# A minibinder against an actinomycete methyltransferase

The chemical problem at this site is that charges, hydrophobic side chains and exposed backbone sit close together, and a binder has to accommodate them all at once. The target is a methyltransferase family protein from Actinomycetes, possibly a single domain of it, and the binder is a helical miniprotein of 90 residues. Every structure and outcome here is a model's prediction, untested by experiment.

Target sequence: MASPRLTAAVNALPLTAGMRVLEIGGAPGTAARLVARRIQPGGHILINDRSACGVALTERRCATDIADGVLSVRCVAAEDFVLEPGEQPYDLAFAVRVGALDGRHPDAGIRARNRLRAALAPGAPLYVDGTRTEP

Starting binder: GVEAEARRLARRFARVLGSPELWEIREKLFDPEVPVEERLRAARRLLRILKARLEWKKKNHPADYRLRRRLYRETIRDTRRFIRALRRAA

Predicted structure:
Amino acid sequence: MASPRLTAAVNALPLTAGMRVLEIGGAPGTAARLVARRIQPGGHILINDRSACGVALTERRCATDIADGVLSVRCVAAEDFVLEPGEQPYDLAFAVRVGALDGRHPDAGIRARNRLRAALAPGAPLYVDGTRTEP
Amino acid sequence: GVEAEARRLARRFARVLGSPELWEIREKLFDPEVPVEERLRAARRLLRILKARLEWKKKNHPADYRLRRRLYRETIRDTRRFIRALRRAA
């Protein structure tokens, strides 16, 4: 069950069908499953998370969405994220309670935002804890 | 036979599947109504993608590589088995 904080963060996102969405630090996939529903048909959500344990848990909990091609997971920190060859940029990124993006780790935050700018389509927004910010 | 190898690959495929490109390939691989030649082309494309992704991850996302490498190697092996079965049926 999604907490009120996660639900509010997802409800703040301007989601439309067909979007490619990136969730930073999204293990174990609770918010991502809500997003996945709202971007169908044709949408896809990628979760990146630095925790291998978190990624494994996400794969178990989101197995159906992964098998259906609507959700994927990568074990990588935001500050190291790079689009894979042939991967299209993302239309929106969001994070909830991620230290690299919420001011707790300013140097990591700078690096993460640099990576996000390269991974996001021009003009694509970043939402941190439900509030739009610049990548 | 072909369909036994398809089922083996399908079980692994669900764990590596997570992008639109692989989803489209899945639709051709596991439908026995699709012509063998078309299934074979899809299986060869899958093999190229898996090998390329694994090498790219090794270089660019090493934590993800370490988590995924065994699954990818096993899936590559099962894809090769499926290709051999398809070639025998062609």
């Amino acid at each position: 069950m999604a907490s009120p904080r996660l639900t509010a963060a997802v409800n703040a996102l301007p989601l439309t069908a067909g979007m490619r969405v990136l969730e930073i630090g999204g293990a174990p996939g609770t918010a991502a499953r809500l997003v996945a529903r709202r971007i169908q048909p044709g949408g896809h959500i990628l979760i990146n998370d630095r925790s291998a344990c978190g990624v494994a848990l996400t794969e178990r909990r989101c197995a159906t969405d992964i098998a259906d091609g609507v959700l994927s997971v990568r074990c990588v920190a935001a500050e190291d994220f790079v689009l894979e060859p042939g991967e299209q940029p993302y239309d929106l990124a969001f994070a909830v309670r991620v230290g690299a993006l919420d001011g707790r780790h300013p140097d990591a935050g700078i690096r993460a935002r640099n990576r996000l700018r390269a991974a996001l389509a021009p003009g694509a927004p970043l939402y941190v804890d439900g509030t739009r910010t610049e990548p | 036979g072909v369909e036994a190898e398809a089922r083996r690959l399908a079980r692994r495929f669900a764990r590596v599947l997570g992008s639109p490109e692989l989803w489209e390939i899945r639709e051709k691989l596991f439908d026995p109504e699709v012509p063998v030649e078309e299934r074979l082309r899809a299986a060869r494309r899958l093999l190229r993608i898996l090998k390329a992704r694994l090498e790219w991850k090794k270089k660019n996302h090493p934590a993800d590589y370490r988590l995924r490498r065994r699954l990818y190697r096993e899936t590559i092996r099962d894809t090769r088995r499926f290709i051999r079965a398809l070639r025998r049926a062609a």

In the starting model, the binder's helix 3 lies along the target loop from Val82 to Pro85. Helix 4 meets the target strand from Val73 to Cys75, and the loop after helix 1 approaches the target's His44. Each design is made from the baseline, the best binder so far, and compared with it.

## Helices 3 and 4 against the target's strand and acidic loop

Following P20E and D64V, the complex is predicted to be far less stable. The binder's loop residue Pro20 only grazes the target's Arg20 and His44, whereas Asp64, on helix 4, lies against target Arg74 and Cys75 and hydrogen-bonds to the Cys75 backbone. Valine's side chain cannot make that bond, which makes it the likelier cause. The variant has no reliable pose, however, and the swaps cannot be separated.

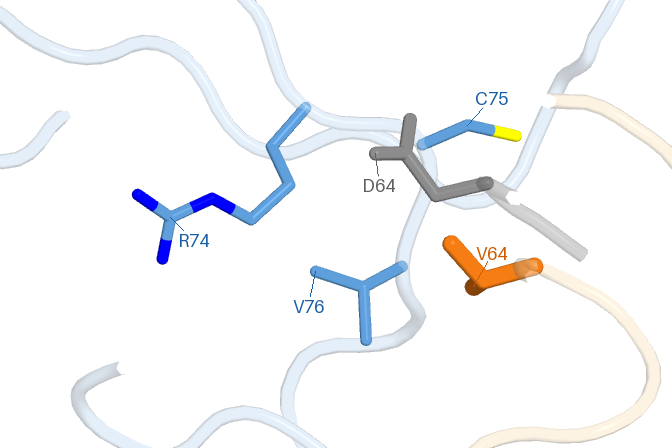
D64V beside target Arg74, Cys75 and Val76, with the old side chain gray, the new one orange and the target's residues blue. Only one of the repeated predictions is pictured each time, with dashes for its possible hydrogen bonds; the text follows the consensus of the predictions, so the two can differ.

A14Q with L67I, set against the baseline, is about a tie in predicted binding. On helix 1, Ala14 skims the target's Ile66 and Ala67, and the longer glutamine reaches target Gly69. On helix 4, isoleucine keeps Leu67's contact with target Cys75 but loses Val55. The small gain and loss may cancel, or neither may matter much.

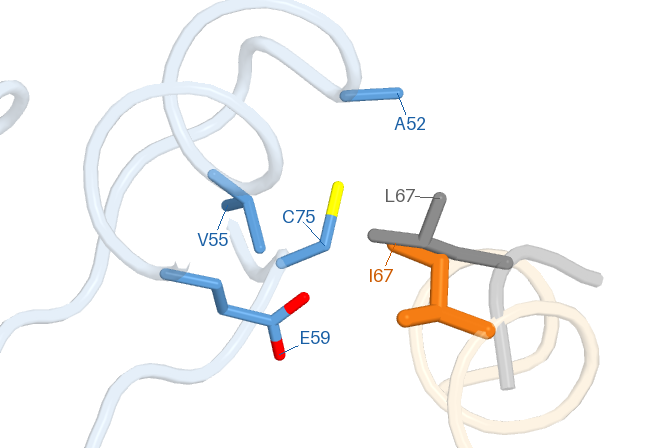
L67I with target Ala52, Val55, Glu59 and Cys75.

R53W with A63G is expected to weaken the complex. Arg53, on helix 3, forms a salt bridge with the target's Glu84, and tryptophan gives that up to rest on target Pro85. Position 63, on helix 4, brushes target Cys75 either way. The lost charge pair is a plausible explanation, though glycine may also loosen the helix.

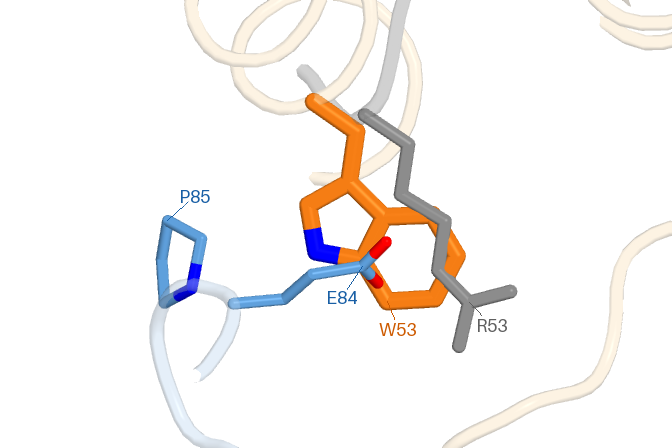
R53W with target Glu84 and Pro85.

Carrying R15K and D64V, the binder is predicted to be severely impaired. Arg15, on helix 1, has no consistent target contact, and lysine preserves its charge. Valine again removes the carboxylate that bonds to the backbone of target Cys75, and again the model cannot place the binder with confidence. The same result with a different companion points toward position 64.

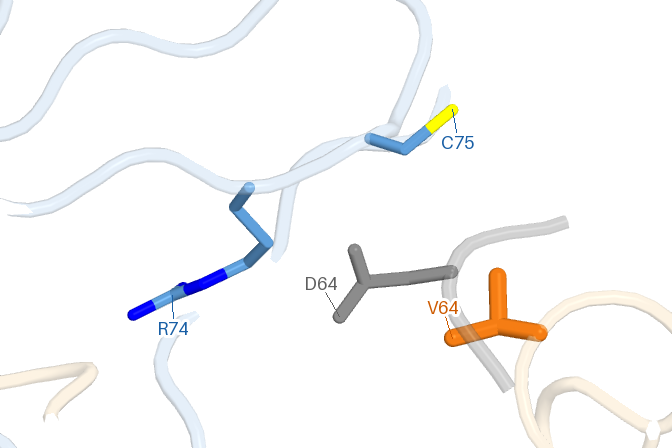
D64V with target Arg74 and Cys75.

For K57E alone, predicted affinity is badly compromised. Lys57, on helix 3, sits near the target's Arg74 and forms a salt bridge with its Glu84. One might expect glutamate to suit the arginine, yet no dependable pose emerges. I infer that facing Glu84 with another negative charge costs more than Arg74 can repay.

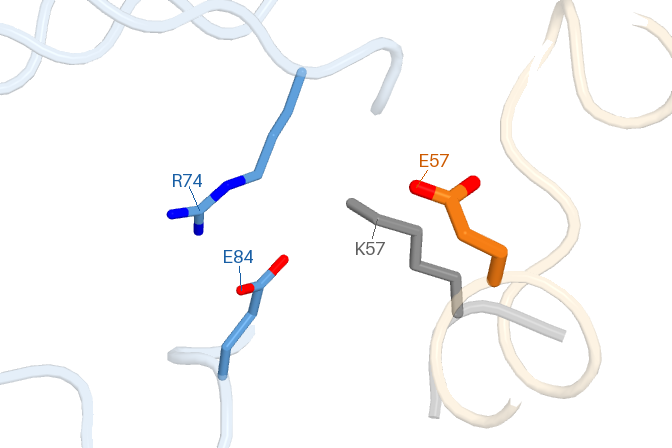
K57E with target Arg74 and Glu84, the variant laid onto the earlier design's pose.

W23K with H61D weakens predicted binding. Trp23, on helix 2, rests against the target's Asp68 and Gly69, while lysine finds no lasting partner. His61, in the loop between helices 3 and 4, touches target Val76 and Phe81 and hydrogen-bonds to the backbone of Asp80 and Val82. Aspartate keeps only Val76 and brings a negative charge near target Glu84. Either swap could account for the decline.

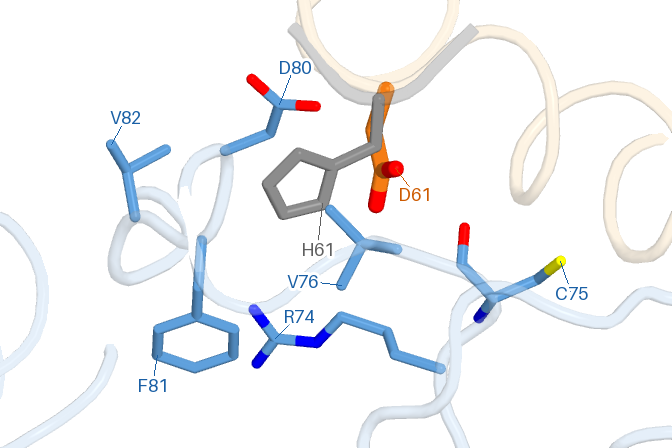
H61D with target Arg74, Cys75, Val76, Asp80, Phe81 and Val82.

Following E21Q and K57H, the modelled complex is about as stable as before. The binder's loop residue 21 loses only a glancing contact with target Gly86. His57 lies against target Arg74 and Glu84 and replaces the salt bridge with a hydrogen bond to Glu84, while the binder's His61 also meets Arg74. A polar partner for Glu84 may therefore be enough here, without a full charge. The starting binder remains the baseline.

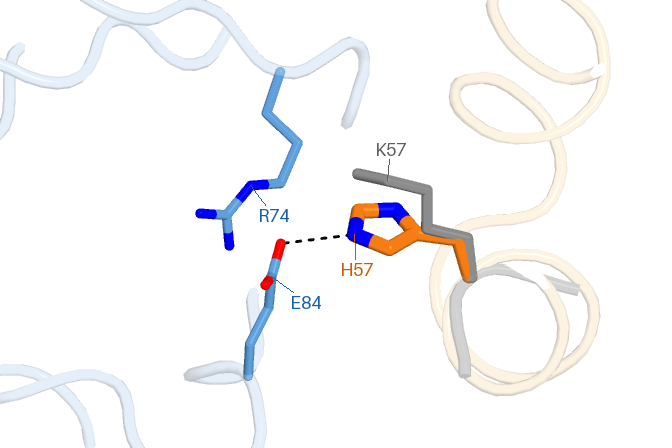
K57H with target Arg74 and Glu84.

## Helix 1, its following loop and the contacts along helix 4

A14N with P20G has the advantage over the baseline in predicted binding. Where Ala14 made only light contact, asparagine hydrogen-bonds to the backbone of target Ala67 and nestles against Asp68 and Gly69. Gly20 just grazes the target's Arg20, but removing proline may free the loop.

Helix 3 adjusts too. The binder's Ala52 meets target Pro85, and Arg53 trades its salt bridge for close contact with Glu84 and a hydrogen bond to the Pro85 backbone. The binder's Trp56 leaves target Leu83, and His61 loses its bond to Val82. Neither swap can take sole credit, and both enter the baseline.

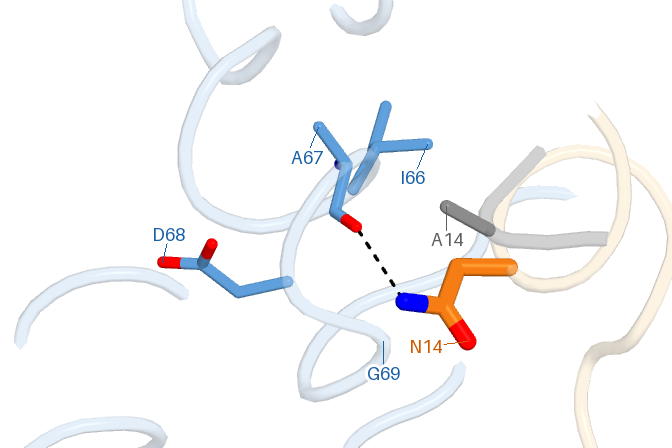
A14N with target Ile66, Ala67, Asp68 and Gly69, the old binder laid onto the new pose.

R68K is expected to strengthen the complex. The binder's Arg68, on helix 4, has a salt bridge with target Glu59 and a hydrogen bond to the backbone of target Val73. Lysine keeps only the backbone bond, so the contacts do not explain the gain, although they suggest that this salt bridge is dispensable. R68K is carried forward.

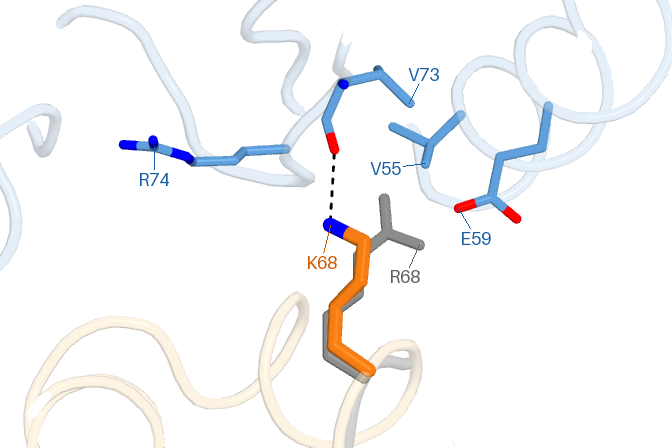
R68K with target Val55, Glu59, Val73 and Arg74.

With G18A and K57L, the binder is impaired in predicted binding. In the loop after helix 1, Gly18 hydrogen-bonds through its backbone to target His44, while alanine merely brushes target Arg20. Leucine cannot pair with target Glu84 as Lys57 does and hardly reaches it. The binder's Arg53 regains its salt bridge to Glu84, and other contacts shift, but apparently not enough to compensate. Each swap removes a polar interaction, so either could be responsible.

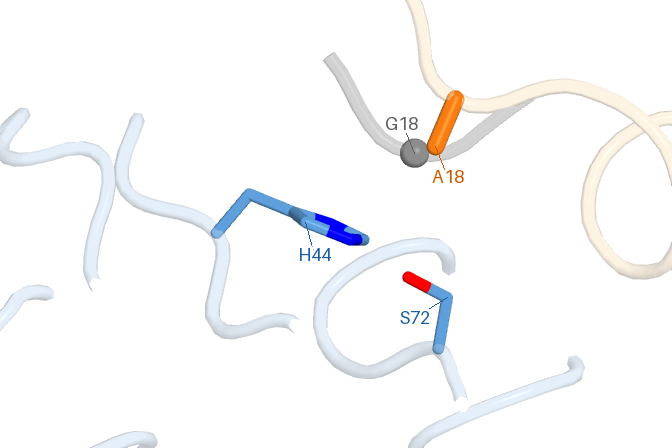
G18A with target His44 and Ser72.

Predicted affinity for W23F with D64F is heavily compromised. In this baseline, Trp23 only skims the target's Gly42 and Gly43, so a smaller ring has little contact to lose. Phe64 puts a bulky, nonpolar group where aspartate bonds to the backbone of target Cys75. That seems the likelier cause, though there is no trustworthy pose to inspect.

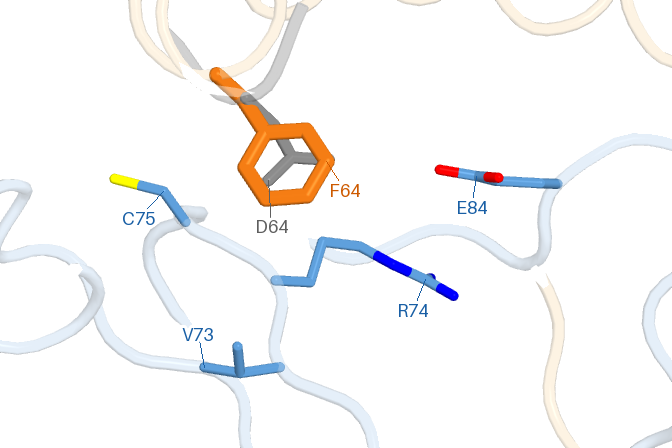
D64F with target Val73, Arg74, Cys75 and Glu84.

G18Y with L67A leaves predicted binding essentially unchanged. Tyr18 moves the backbone hydrogen bond from target His44 to Arg20, spreads over His44, Arg74, Glu84 and Glu87, and hydrogen-bonds to Glu84. Meanwhile Ala67 in the binder loses target Val55 and nearly loses Cys75. The binder's Asp64 gains a main-chain bond to Cys75, but Arg53 loses its hold on Glu84 and the Pro85 backbone. Gains and losses may balance, and neither swap is kept.

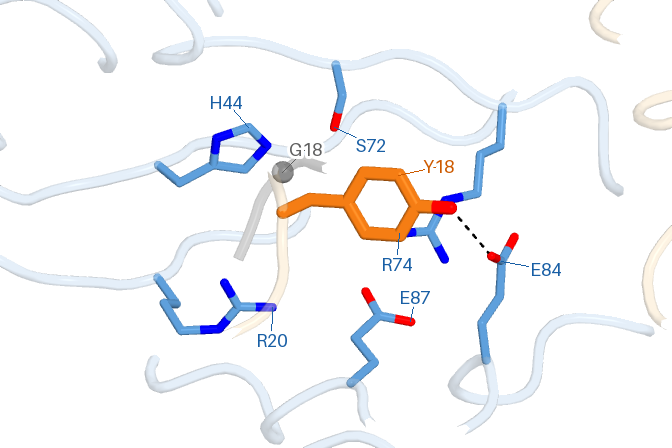
G18Y with target Arg20, His44, Ser72, Arg74, Glu84 and Glu87.

## The Glu84 loop and the Cys75 backbone

Following S19G and W56F, the complex is predicted to be more stable. The binder's loop residue Ser19 makes only slight contact with target Arg20 and His44, whereas glycine forms a main-chain hydrogen bond with target Gly69, perhaps thanks to its flexibility. On helix 3, Phe56 covers target Val82, Glu84 and Pro85 just as tryptophan did. The new bond is the visible difference, but the smaller ring may also help. Both swaps join the baseline.

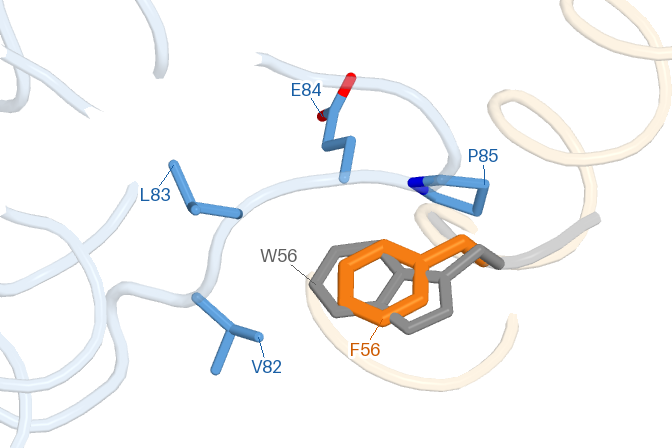
W56F with target Val82, Leu83, Glu84 and Pro85.

R53E against the baseline gives the baseline a large advantage in predicted binding. Arg53 now lies along the target's Glu84, Pro85 and Glu87 and hydrogen-bonds to the backbone of Pro85 and Gly86. Glutamate loses all of this and sets a like charge beside Glu84. The binder's Gly19 also loses its bond to target Gly69, which Leu17 now touches. This single swap suggests that the acidic loop favors a positive hydrogen-bond donor.

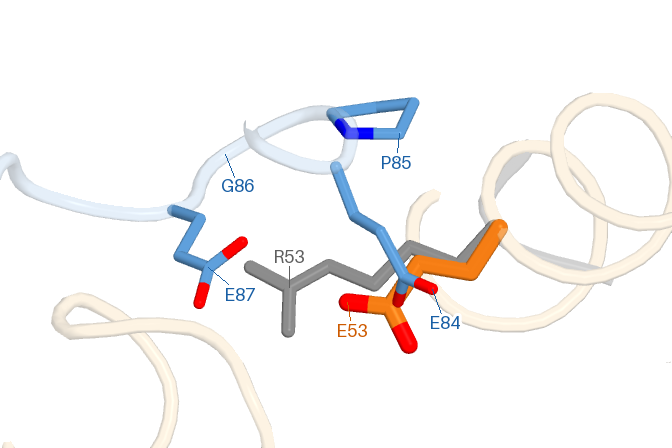
R53E with target Glu84, Pro85, Gly86 and Glu87.

D64E is expected to leave the complex much as it is. Like aspartate, glutamate lies against target Arg74 and Cys75, bonds to the Cys75 backbone and sits near the like charge of Glu84. The carboxylate seems to matter more than the exact length of the side chain. The baseline keeps Asp64.

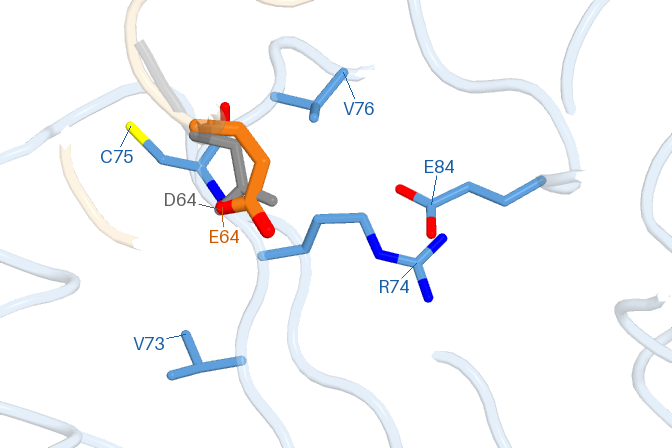
D64E with target Val73, Arg74, Cys75, Val76 and Glu84.

Carrying L22T and R53F, the binder is greatly impaired in predicted binding. Loop position 22 has no persistent target contact with either residue. Phe53, like tryptophan earlier, touches only target Pro85, and its ring cannot replace arginine's hydrogen bonds. The binder's His61 and Asp64 gain backbone bonds, but Asn14, Gly19 and Ala52 all lose contacts. Taken with R53E, this points to the missing arginine as the main cause.

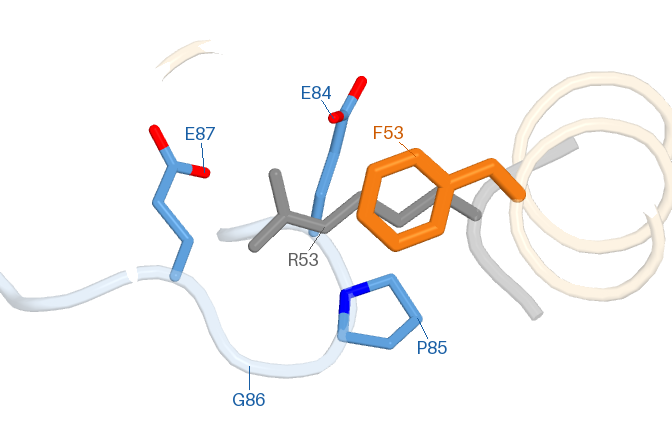
R53F with target Glu84, Pro85, Gly86 and Glu87.

For H61N with L67I, predicted affinity is about unaltered. Asn61 keeps histidine's contact with target Val76 and moves its hydrogen bond from the backbone of Asp80 to that of Cys75. Ile67 this time retains both target Val55 and Cys75, and the binder's Glu21 comes against target Glu87. These look like equivalent substitutes, and neither is carried forward.

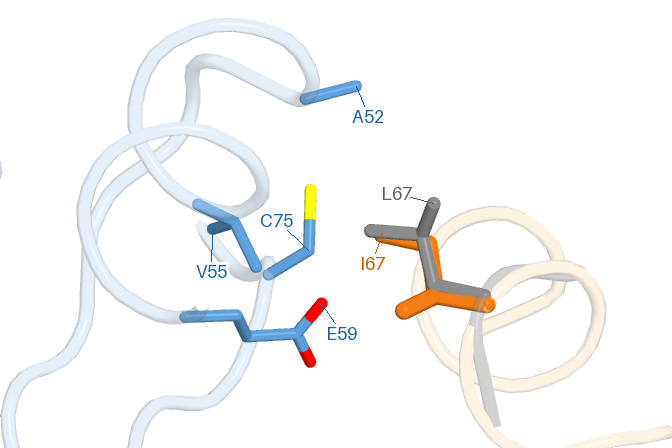
L67I with target Ala52, Val55, Glu59 and Cys75.

A6L with D64M sharply weakens predicted binding. Position 6, on helix 1, stays clear of the target. Met64 still lies against target Arg74 and Cys75 but makes no hydrogen bond to the Cys75 backbone. The binder's Lys68 gains a salt bridge to target Glu59, while Asn14, Arg15 and Leu67 lose contacts. Filling the space at position 64 is apparently not enough, though an indirect effect of A6L cannot be excluded.

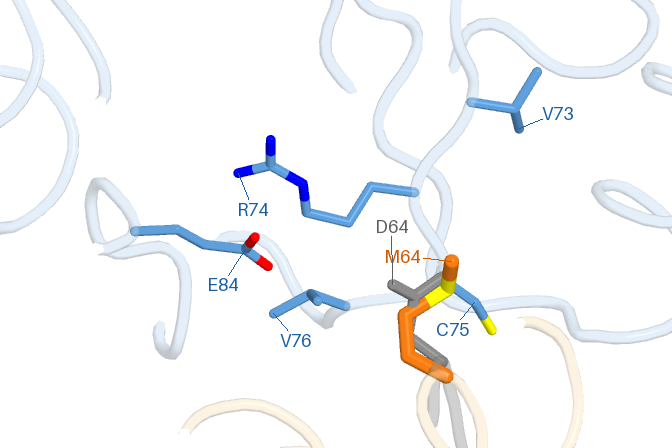
D64M with target Val73, Arg74, Cys75, Val76 and Glu84.

Following F56W and D64I, the complex is predicted to be far less stable. Trp56 restores a residue that earlier baselines accommodated against target Val82, Glu84 and Pro85. Isoleucine, like valine, is branched and nonpolar, with no side-chain group to bond to the backbone of target Cys75. The model finds no convincing pose, and position 64 is again the likelier cause.

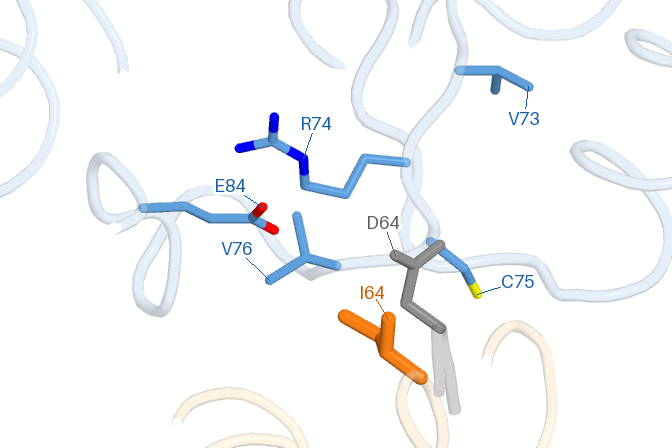
D64I with target Val73, Arg74, Cys75, Val76 and Glu84.

## The interface as a whole

The best design carries A14N, S19G, P20G, W56F and R68K. It is predicted to bind far better than the starting binder, and its interface is modelled with confidence.

Final binder: GVEAEARRLARRFNRVLGGGELWEIREKLFDPEVPVEERLRAARRLLRILKARLEFKKKNHPADYRLKRRLYRETIRDTRRFIRALRRAA

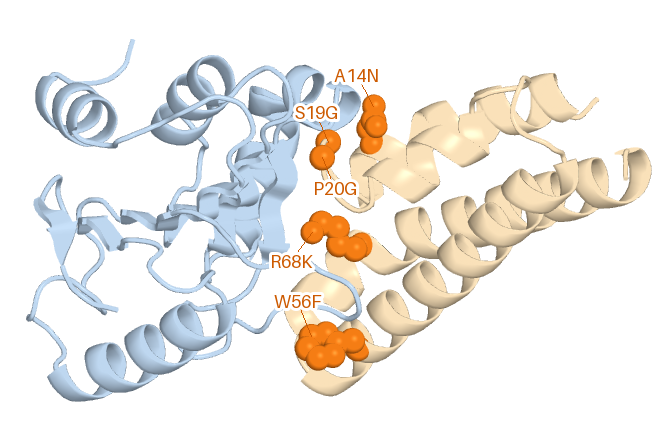
The whole final complex, with the target pale blue, the binder pale orange and the side chains that differ from the start as orange spheres.

The predictions favor a binder that satisfies the target's exposed backbone and complements its acidic loop. Position 64 wants a carboxylate, aspartate or glutamate, against target Arg74 and Cys75. Every design with a hydrophobic residue there fares far worse, although each also carries another swap. Position 53 favors arginine along the target's Glu84 to Glu87, and position 57 favors lysine, or apparently histidine, as a partner for Glu84.

Around these, the models favor an aromatic ring at 56 over target Val82 and Pro85, histidine or asparagine at 61, and lysine at 68 toward the backbone of target Val73. Position 67 appears more forgiving. At the other end of the interface, they favor Asn14 with Gly19 and Gly20, which accompany new hydrogen bonds to the backbone of target Ala67 and Gly69, though each was introduced as part of a pair.

The clearest things to avoid are acids at 53 or 57 and hydrophobic residues at 53 or 64. Aspartate at 61 and leucine at 57 are also suspect, on weaker evidence.